Student: Which surface of the target, bacterial ribosome-binding factor A, does this antibody Fv cover? Here are the starting sequences.

Target: MAKIRTGRVGEQIKKELSLLIQTELKDPRIGFITVTGVDVTNDLSQAKVYLSVLGDEEQKTSSLKALDKANGYLRSELGKRIRLRHIPELIFKIDESIAYGSRIEKLLSDIDKDEK

Antibody: VH: EVQLQESGPSLVKPSQTLSLTCSVTGDSVTSGYWSWIRKFPGNKLEYMGYISYSGSTYYHPSLKSRISITRDTSKNQHYLQLSSVTTEDTATYYCANGFLEYWGEGTLVTVSA VL: DIVLTQSPATLSVTPGDSVSLSCRASQSFEYNLHWYQQKSHESPRLLIKYLSVRASGIPSRFSGSGSGTDFTLSINSVETEDFGMYFCQQMIANSMTFGGGTKLEIK

Tutor: It covers the loop around target Phe32, the strands carrying Thr34 and Ser52, nearby Leu54, and helices bearing Gln22 and Gln59. The structures and outcomes here come from a model, so they are plausible but untested by experiment. Numbering runs sequentially along each chain, and residues without a heavy-chain or light-chain label are the target's.

Student: The first mutant changes heavy-chain Tyr50 to Ala and light-chain Tyr50 to Ser. What do those tyrosines do?

Tutor: The heavy-chain ring lies against Phe32 and Leu54 and hydrogen-bonds to the Leu54 backbone; the light-chain ring covers Gln22 and Thr23. The mutant is a far poorer predicted binder, with no reliable placement on the target. Two small side chains probably leave too much surface uncovered.

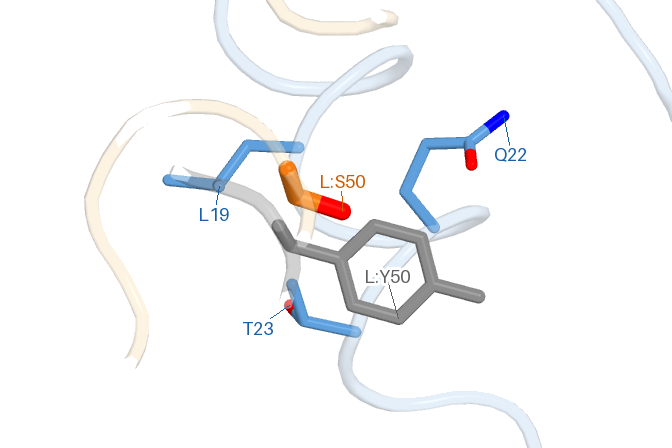
Light-chain Tyr50 to Ser near Leu19, Gln22 and Thr23, with the old side chain gray, the new one orange and target residues blue. Throughout, dashed lines are the polar contacts of just the one model drawn; a bond that most other predictions lack is treated as absent in the text.

Student: What about light-chain Tyr50 to Leu, with light-chain Asn94 to Gln?

Tutor: Besides that ring on Gln22 and Thr23, this replaces an asparagine that only grazes Leu54. Predicted binding is about level, so the baseline, our best design so far, stays. The leucine meets Leu19 and Gln22, suggesting that this helix does not require tyrosine, while the glutamine remains peripheral.

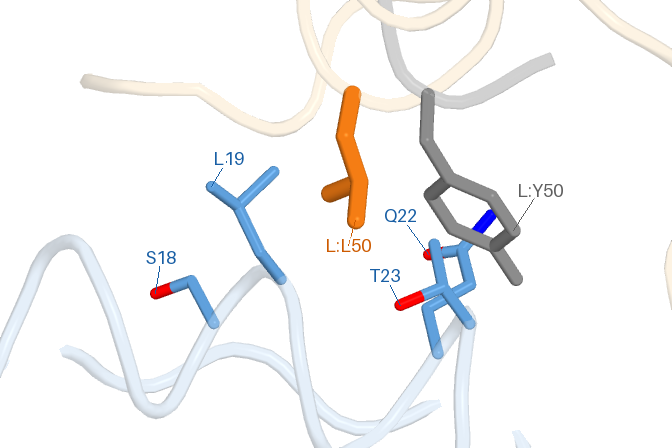
Light-chain Tyr50 to Leu beside Leu19, Gln22 and Thr23.

Student: And light-chain Tyr50 to Glu, with heavy-chain Tyr58 to Ser?

Tutor: The first covers Gln22 and Thr23, the second Leu54. This is a much poorer predicted binder, and the model finds no convincing complex. Exposing Leu54 or putting charge against an uncharged patch could each be responsible.

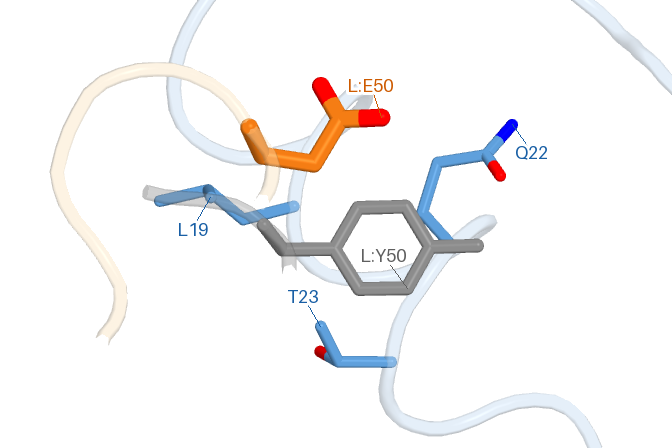
Light-chain Tyr50 to Glu beside Leu19, Gln22 and Thr23.

Student: Suppose heavy-chain Gly98 goes to Glu and light-chain Asn32 to Arg?

Tutor: The glycine skims Phe32, and the asparagine skims Gln22, Ile33 and Thr34. The result is a far poorer predicted binder with no dependable orientation. There may be too little room for long, charged side chains so near the center.

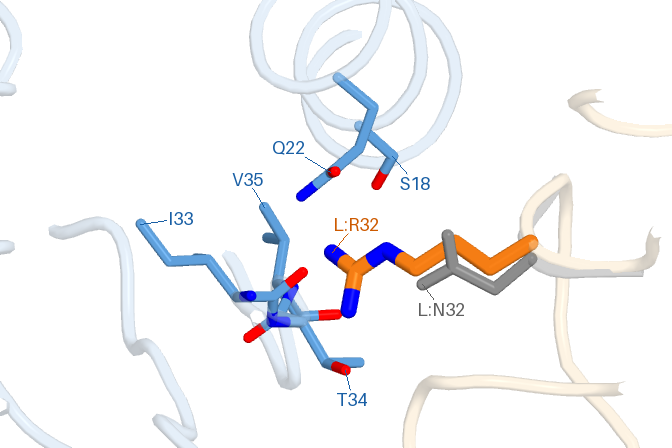
Light-chain Asn32 to Arg, laid onto the earlier design's pose, near Gln22, Ile33 and Thr34.

Student: How about light-chain Met91 to Leu and light-chain Asn94 to Asp?

Tutor: The methionine rests on Phe32, while the asparagine is just within reach of Leu54. The mutant is a comparable predicted binder and is not kept. The leucine touches Phe32 and Leu54, its backbone hydrogen-bonding to Thr34, and the aspartate makes only faint contact. One hydrophobic side chain apparently substitutes for another.

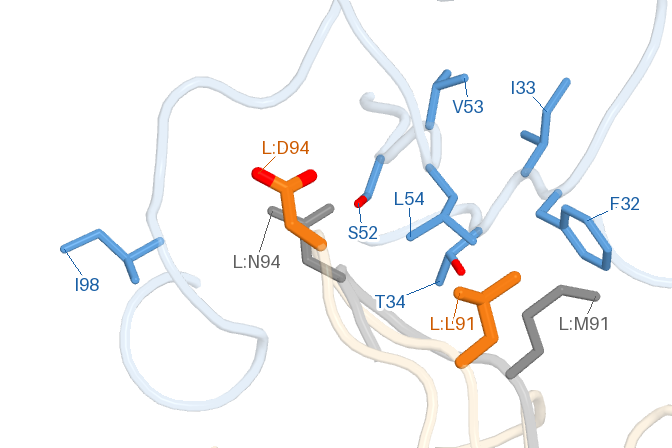
Light-chain Met91 to Leu and Asn94 to Asp near Phe32, Thr34, Ser52 and Leu54.

Student: What does light-chain Ile92 to Tyr do alone?

Tutor: The isoleucine, in CDR-L3, sits against Thr34. With tyrosine the design is a better predicted binder and becomes the baseline. The ring keeps that contact, and the backbone of light-chain Ala93 gains a hydrogen bond to Thr34. The broad ring may settle the loop against the target's strand.

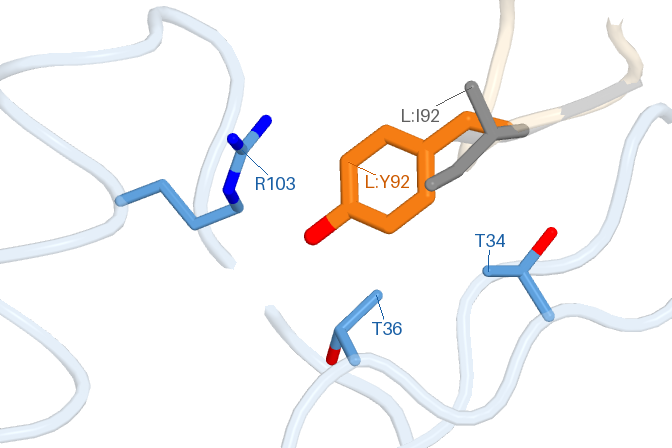
Light-chain Ile92 to Tyr near Thr34 and Thr36.

Student: Now take heavy-chain Tyr33 to Ile, heavy-chain Phe99 to Pro and light-chain Tyr31 to Lys.

Tutor: Heavy-chain Tyr33 spans Ile30 through Phe32 and hydrogen-bonds to Gln59 and the Arg29 backbone. The phenylalanine covers Gly31 and Phe32, and the light-chain tyrosine meets Lys15. This mutant is a much poorer predicted binder, lacking any credible binding arrangement. Lost rings, a constrained loop and lysine facing lysine are all possible causes.

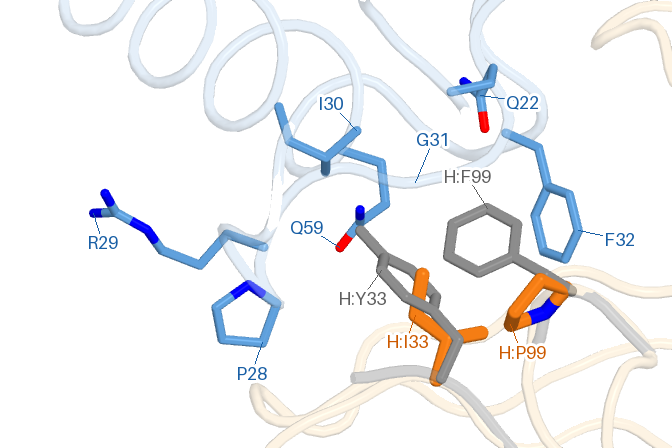
Heavy-chain Tyr33 to Ile and Phe99 to Pro, laid onto the earlier design's pose, near Arg29, Gly31, Phe32 and Gln59.

Student: And light-chain Tyr50 to His with light-chain Met91 to Trp?

Tutor: In this baseline the tyrosine touches Leu19 and hydrogen-bonds to Gln22; the methionine touches Phe32, with a backbone bond to Thr34. The pair gives a better predicted binder, and both carry forward. Histidine stays against Gln22, while tryptophan reaches Gln22, Phe32 and Ile33. Its large ring plausibly fills the space between helix and strand, though either mutation could contribute.

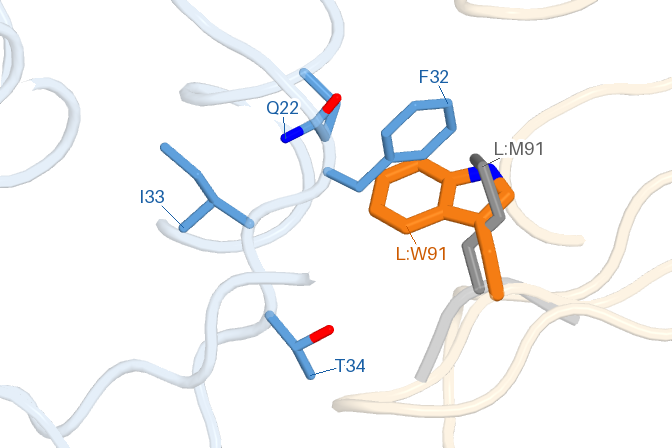
Light-chain Met91 to Trp among Gln22, Phe32, Ile33 and Thr34.

Student: What happens with light-chain Met96 to Leu?

Tutor: The methionine contacts Phe32 and Leu54. The mutant is neither a better nor a poorer predicted binder, so the baseline holds. Leucine meets the same residues, suggesting that either nonpolar shape serves.

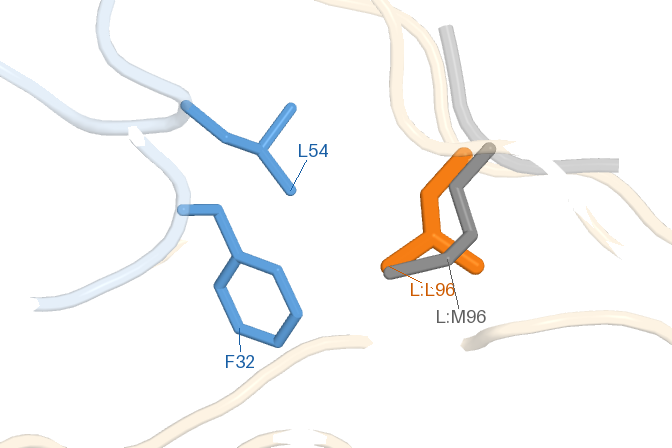
Light-chain Met96 to Leu beside Phe32 and Leu54.

Student: What of heavy-chain Tyr53 to Ser and light-chain Tyr31 to Glu?

Tutor: The first lies along Arg29 and hydrogen-bonds to Ser62; the second leans on Lys15. This is a poorer predicted binder. Both replacements make only glancing contact, and heavy-chain Tyr33 loses its packing against Arg29. Rings seem to suit the long stems of these basic residues, and an opposite charge near Lys15 does not rescue the pair.

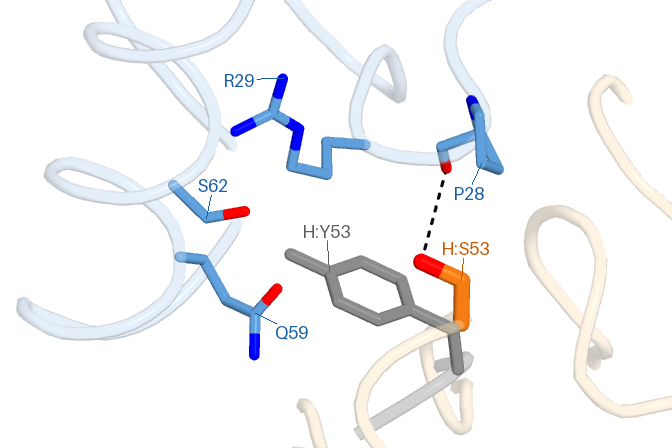
Heavy-chain Tyr53 to Ser near Pro28, Arg29 and Ser62.

Student: How do light-chain Glu30 to Leu and light-chain Asn32 to Arg fare?

Tutor: The glutamate sits near the like charge of Glu11, and the asparagine brushes Thr34. Together they make a far poorer predicted binder. Leucine reaches Lys15, and arginine meets Gln22 and hydrogen-bonds to the Ile33 backbone, but light-chain Trp91 loses Gln22 and heavy-chain Tyr33 loses packing against Arg29 and Ile30. Arginine may crowd its neighbors, which would fit both mutants containing it.

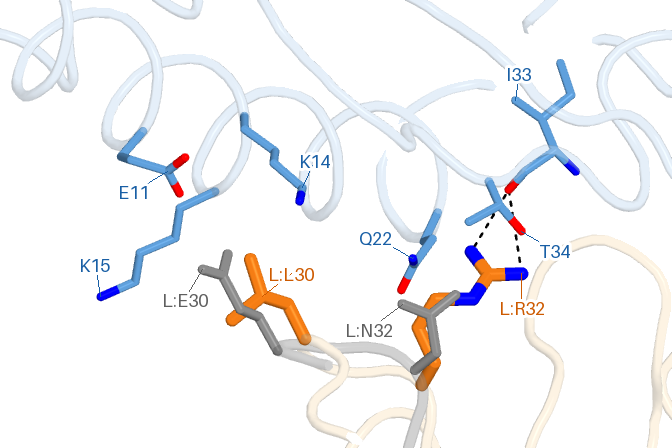
Light-chain Asn32 to Arg and Glu30 to Leu near Glu11, Lys15, Gln22 and Ile33.

Student: What about heavy-chain Ser54 to Asn with heavy-chain Phe99 to Arg?

Tutor: The serine hovers near Glu58 and Gln59, and the phenylalanine covers Gly31 and Phe32. The mutant is a better predicted binder and takes over as the baseline. Arginine keeps those contacts and adds hydrogen bonds to the backbones of Gln22, Ile30 and Gly31, while asparagine stays marginal. Exposed carbonyls suit arginine's hydrogen-bond donors, making it the likelier contributor, although it is not tested alone.

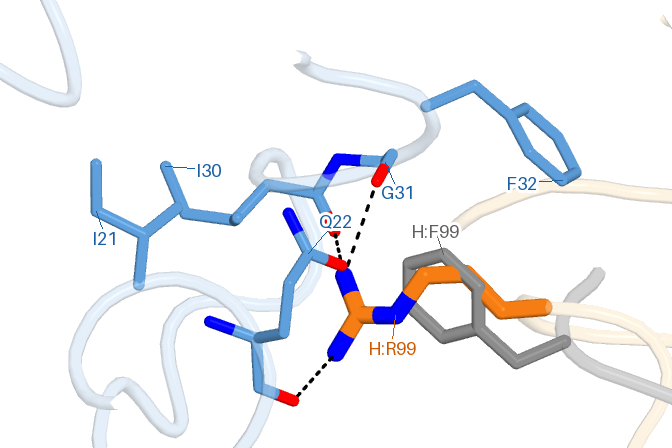
Heavy-chain Phe99 to Arg among Gln22, Ile30, Gly31 and Phe32.

Student: And light-chain Tyr92 to Asn with light-chain Asn94 to Asp?

Tutor: The tyrosine covers Thr34; the asparagine lightly touches Ser52, Leu54 and Ile98. A poorer predicted binder results. Aspartate meets Ile98 and hydrogen-bonds to Ser102, but the new asparagine hardly reaches Thr34, and heavy-chain Arg99 loses packing against Gly31 and Phe32. Since that aspartate is tolerated in an earlier mutant, the missing ring is the stronger suspect.

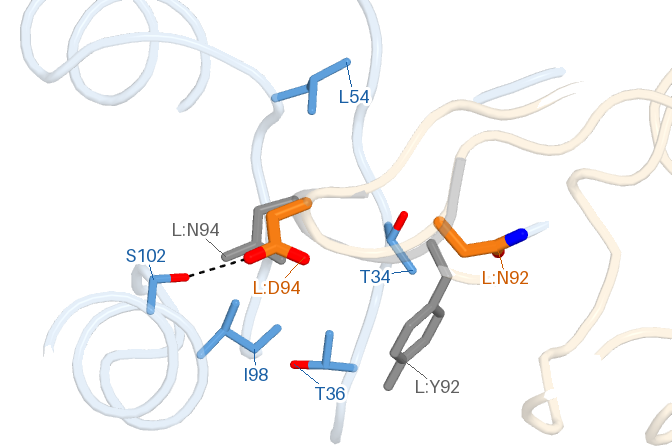
Light-chain Asn94 to Asp and Tyr92 to Asn near Thr34, Ile98 and Ser102.

Student: Consider heavy-chain Ser56 to Asn, light-chain Asn32 to Asp and light-chain Met96 to Leu.

Tutor: The serine skirts Asp56, Glu58 and Gln59, the asparagine skirts Ile33 and Thr34, and the methionine contacts Phe32 and Leu54. This is a better predicted binder, and all three enter the baseline. The new asparagine rests against Glu58, aspartate touches little, and leucine preserves the hydrophobic contacts. Heavy-chain Arg99 gains a bond to the Ile21 backbone, and heavy-chain Asn54 bonds to Ser62 in place of heavy-chain Tyr53. Leucine alone is neutral earlier, hinting at the polar changes, but the contacts give no clear explanation.

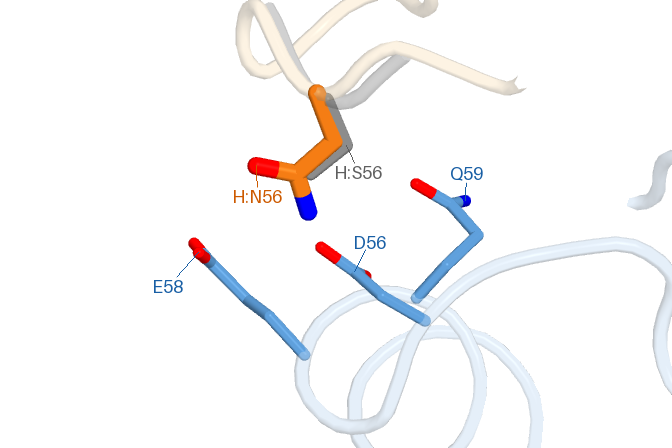
Heavy-chain Ser56 to Asn near Asp56, Glu58 and Gln59.

Student: What comes of heavy-chain Tyr33 to Asp and light-chain Tyr92 to Arg?

Tutor: The first lies over Arg29 and Gly31, bonding to Gln59 and the Arg29 backbone; the second covers Thr34 and Thr36. The mutant is a much poorer predicted binder. Arginine retains both threonine contacts, whereas aspartate makes neither hydrogen bond and scarcely meets the loop. It is probably too short to replace the ring.

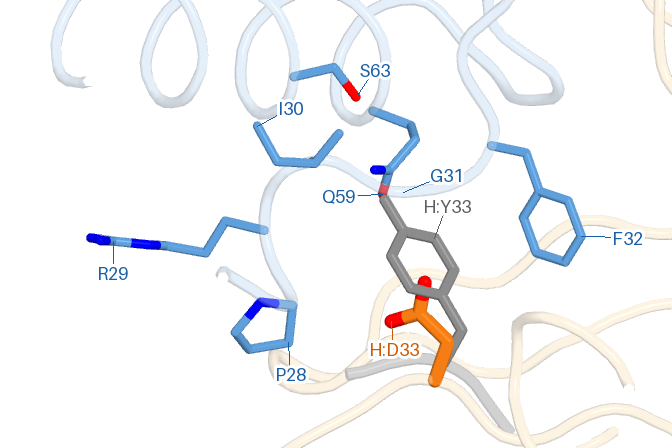
Heavy-chain Tyr33 to Asp near Arg29, Gly31, Phe32 and Gln59.

Student: And heavy-chain Ser31 to Thr?

Tutor: The serine just grazes Pro28. Predicted binding is essentially unchanged, and the baseline stands. Threonine has no consistent target contact, so its extra methyl group probably has nothing to cover.

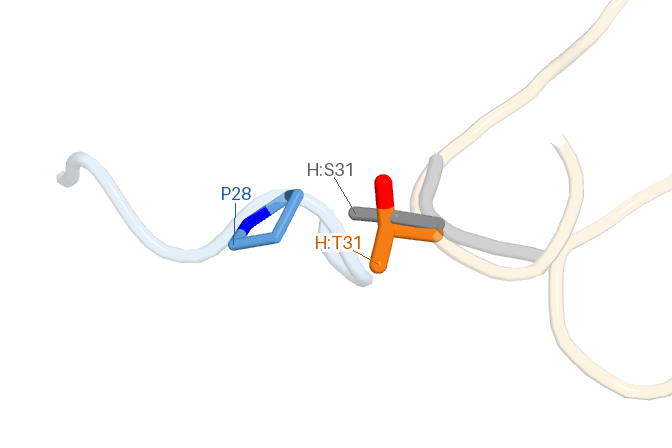
Heavy-chain Ser31 to Thr near Pro28.

Student: How about heavy-chain Tyr33 to Asn with light-chain Ala93 to Leu?

Tutor: That tyrosine links the Arg29 loop to Gln59, and the alanine touches Ile98. Their replacement yields a far poorer predicted binder. Asparagine keeps the Arg29 backbone bond but loses Gly31 and Gln59. Leucine still meets Ile98, with a backbone bond to Ser52. The tyrosine's reach seems important, as all its replacements fare badly, though each comes with other mutations.

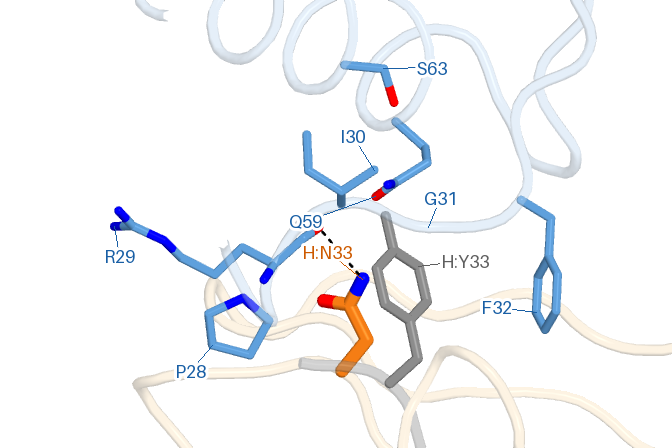
Heavy-chain Tyr33 to Asn near Arg29, Gly31 and Gln59.

Student: What about light-chain Ser95 to Ala?

Tutor: The serine makes only a passing contact with Leu54. The mutant is an equivalent predicted binder and is not adopted. Alanine is similarly distant, so the hydroxyl appears dispensable.

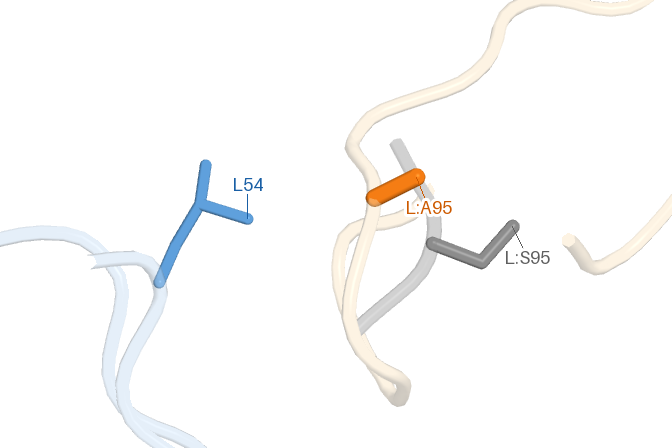
Light-chain Ser95 to Ala near Leu54.

Student: Which design is best overall?

Tutor: The current baseline, a far better predicted binder than the start, with a confidently modelled interface. It carries heavy-chain Asn54, Asn56 and Arg99, and light-chain Asp32, His50, Trp91, Tyr92 and Leu96.

Its sequence is: VH: EVQLQESGPSLVKPSQTLSLTCSVTGDSVTSGYWSWIRKFPGNKLEYMGYISYNGNTYYHPSLKSRISITRDTSKNQHYLQLSSVTTEDTATYYCANGRLEYWGEGTLVTVSA VL: DIVLTQSPATLSVTPGDSVSLSCRASQSFEYDLHWYQQKSHESPRLLIKHLSVRASGIPSRFSGSGSGTDFTLSINSVETEDFGMYFCQQWYANSLTFGGGTKLEIK

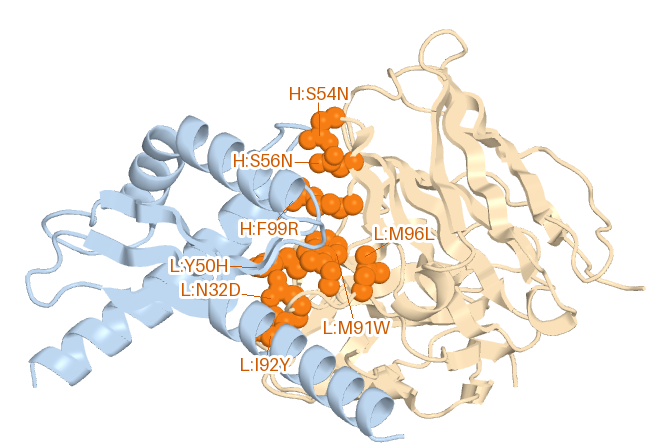
The final complex, with the target pale blue, the antibody pale orange and side chains differing from the start as orange spheres.

Student: So what does this target want from a binder?

Tutor: The predictions favor hydrophobic cover around Phe32 and Leu54, from heavy-chain Tyr50 and Tyr58, light-chain Trp91, and leucine or methionine at light-chain 96. They favor tyrosine at heavy-chain 33 to bridge the Arg29 loop and Gln59, and arginine at heavy-chain 99 to bond with exposed backbone. Tyrosine at light-chain 92, over Thr34, is the one improvement traced to a single mutation. Near Gln22, light-chain 50 accepts histidine, tyrosine or leucine, and small polar side chains suit the edge by Glu58 and Ser62.

The predictions disfavor arginine at light-chain 32 and trading interface tyrosines for small polar or acidic residues, though that evidence comes from combined mutations. Conservative swaps at heavy-chain 31 and light-chain 95 offer little.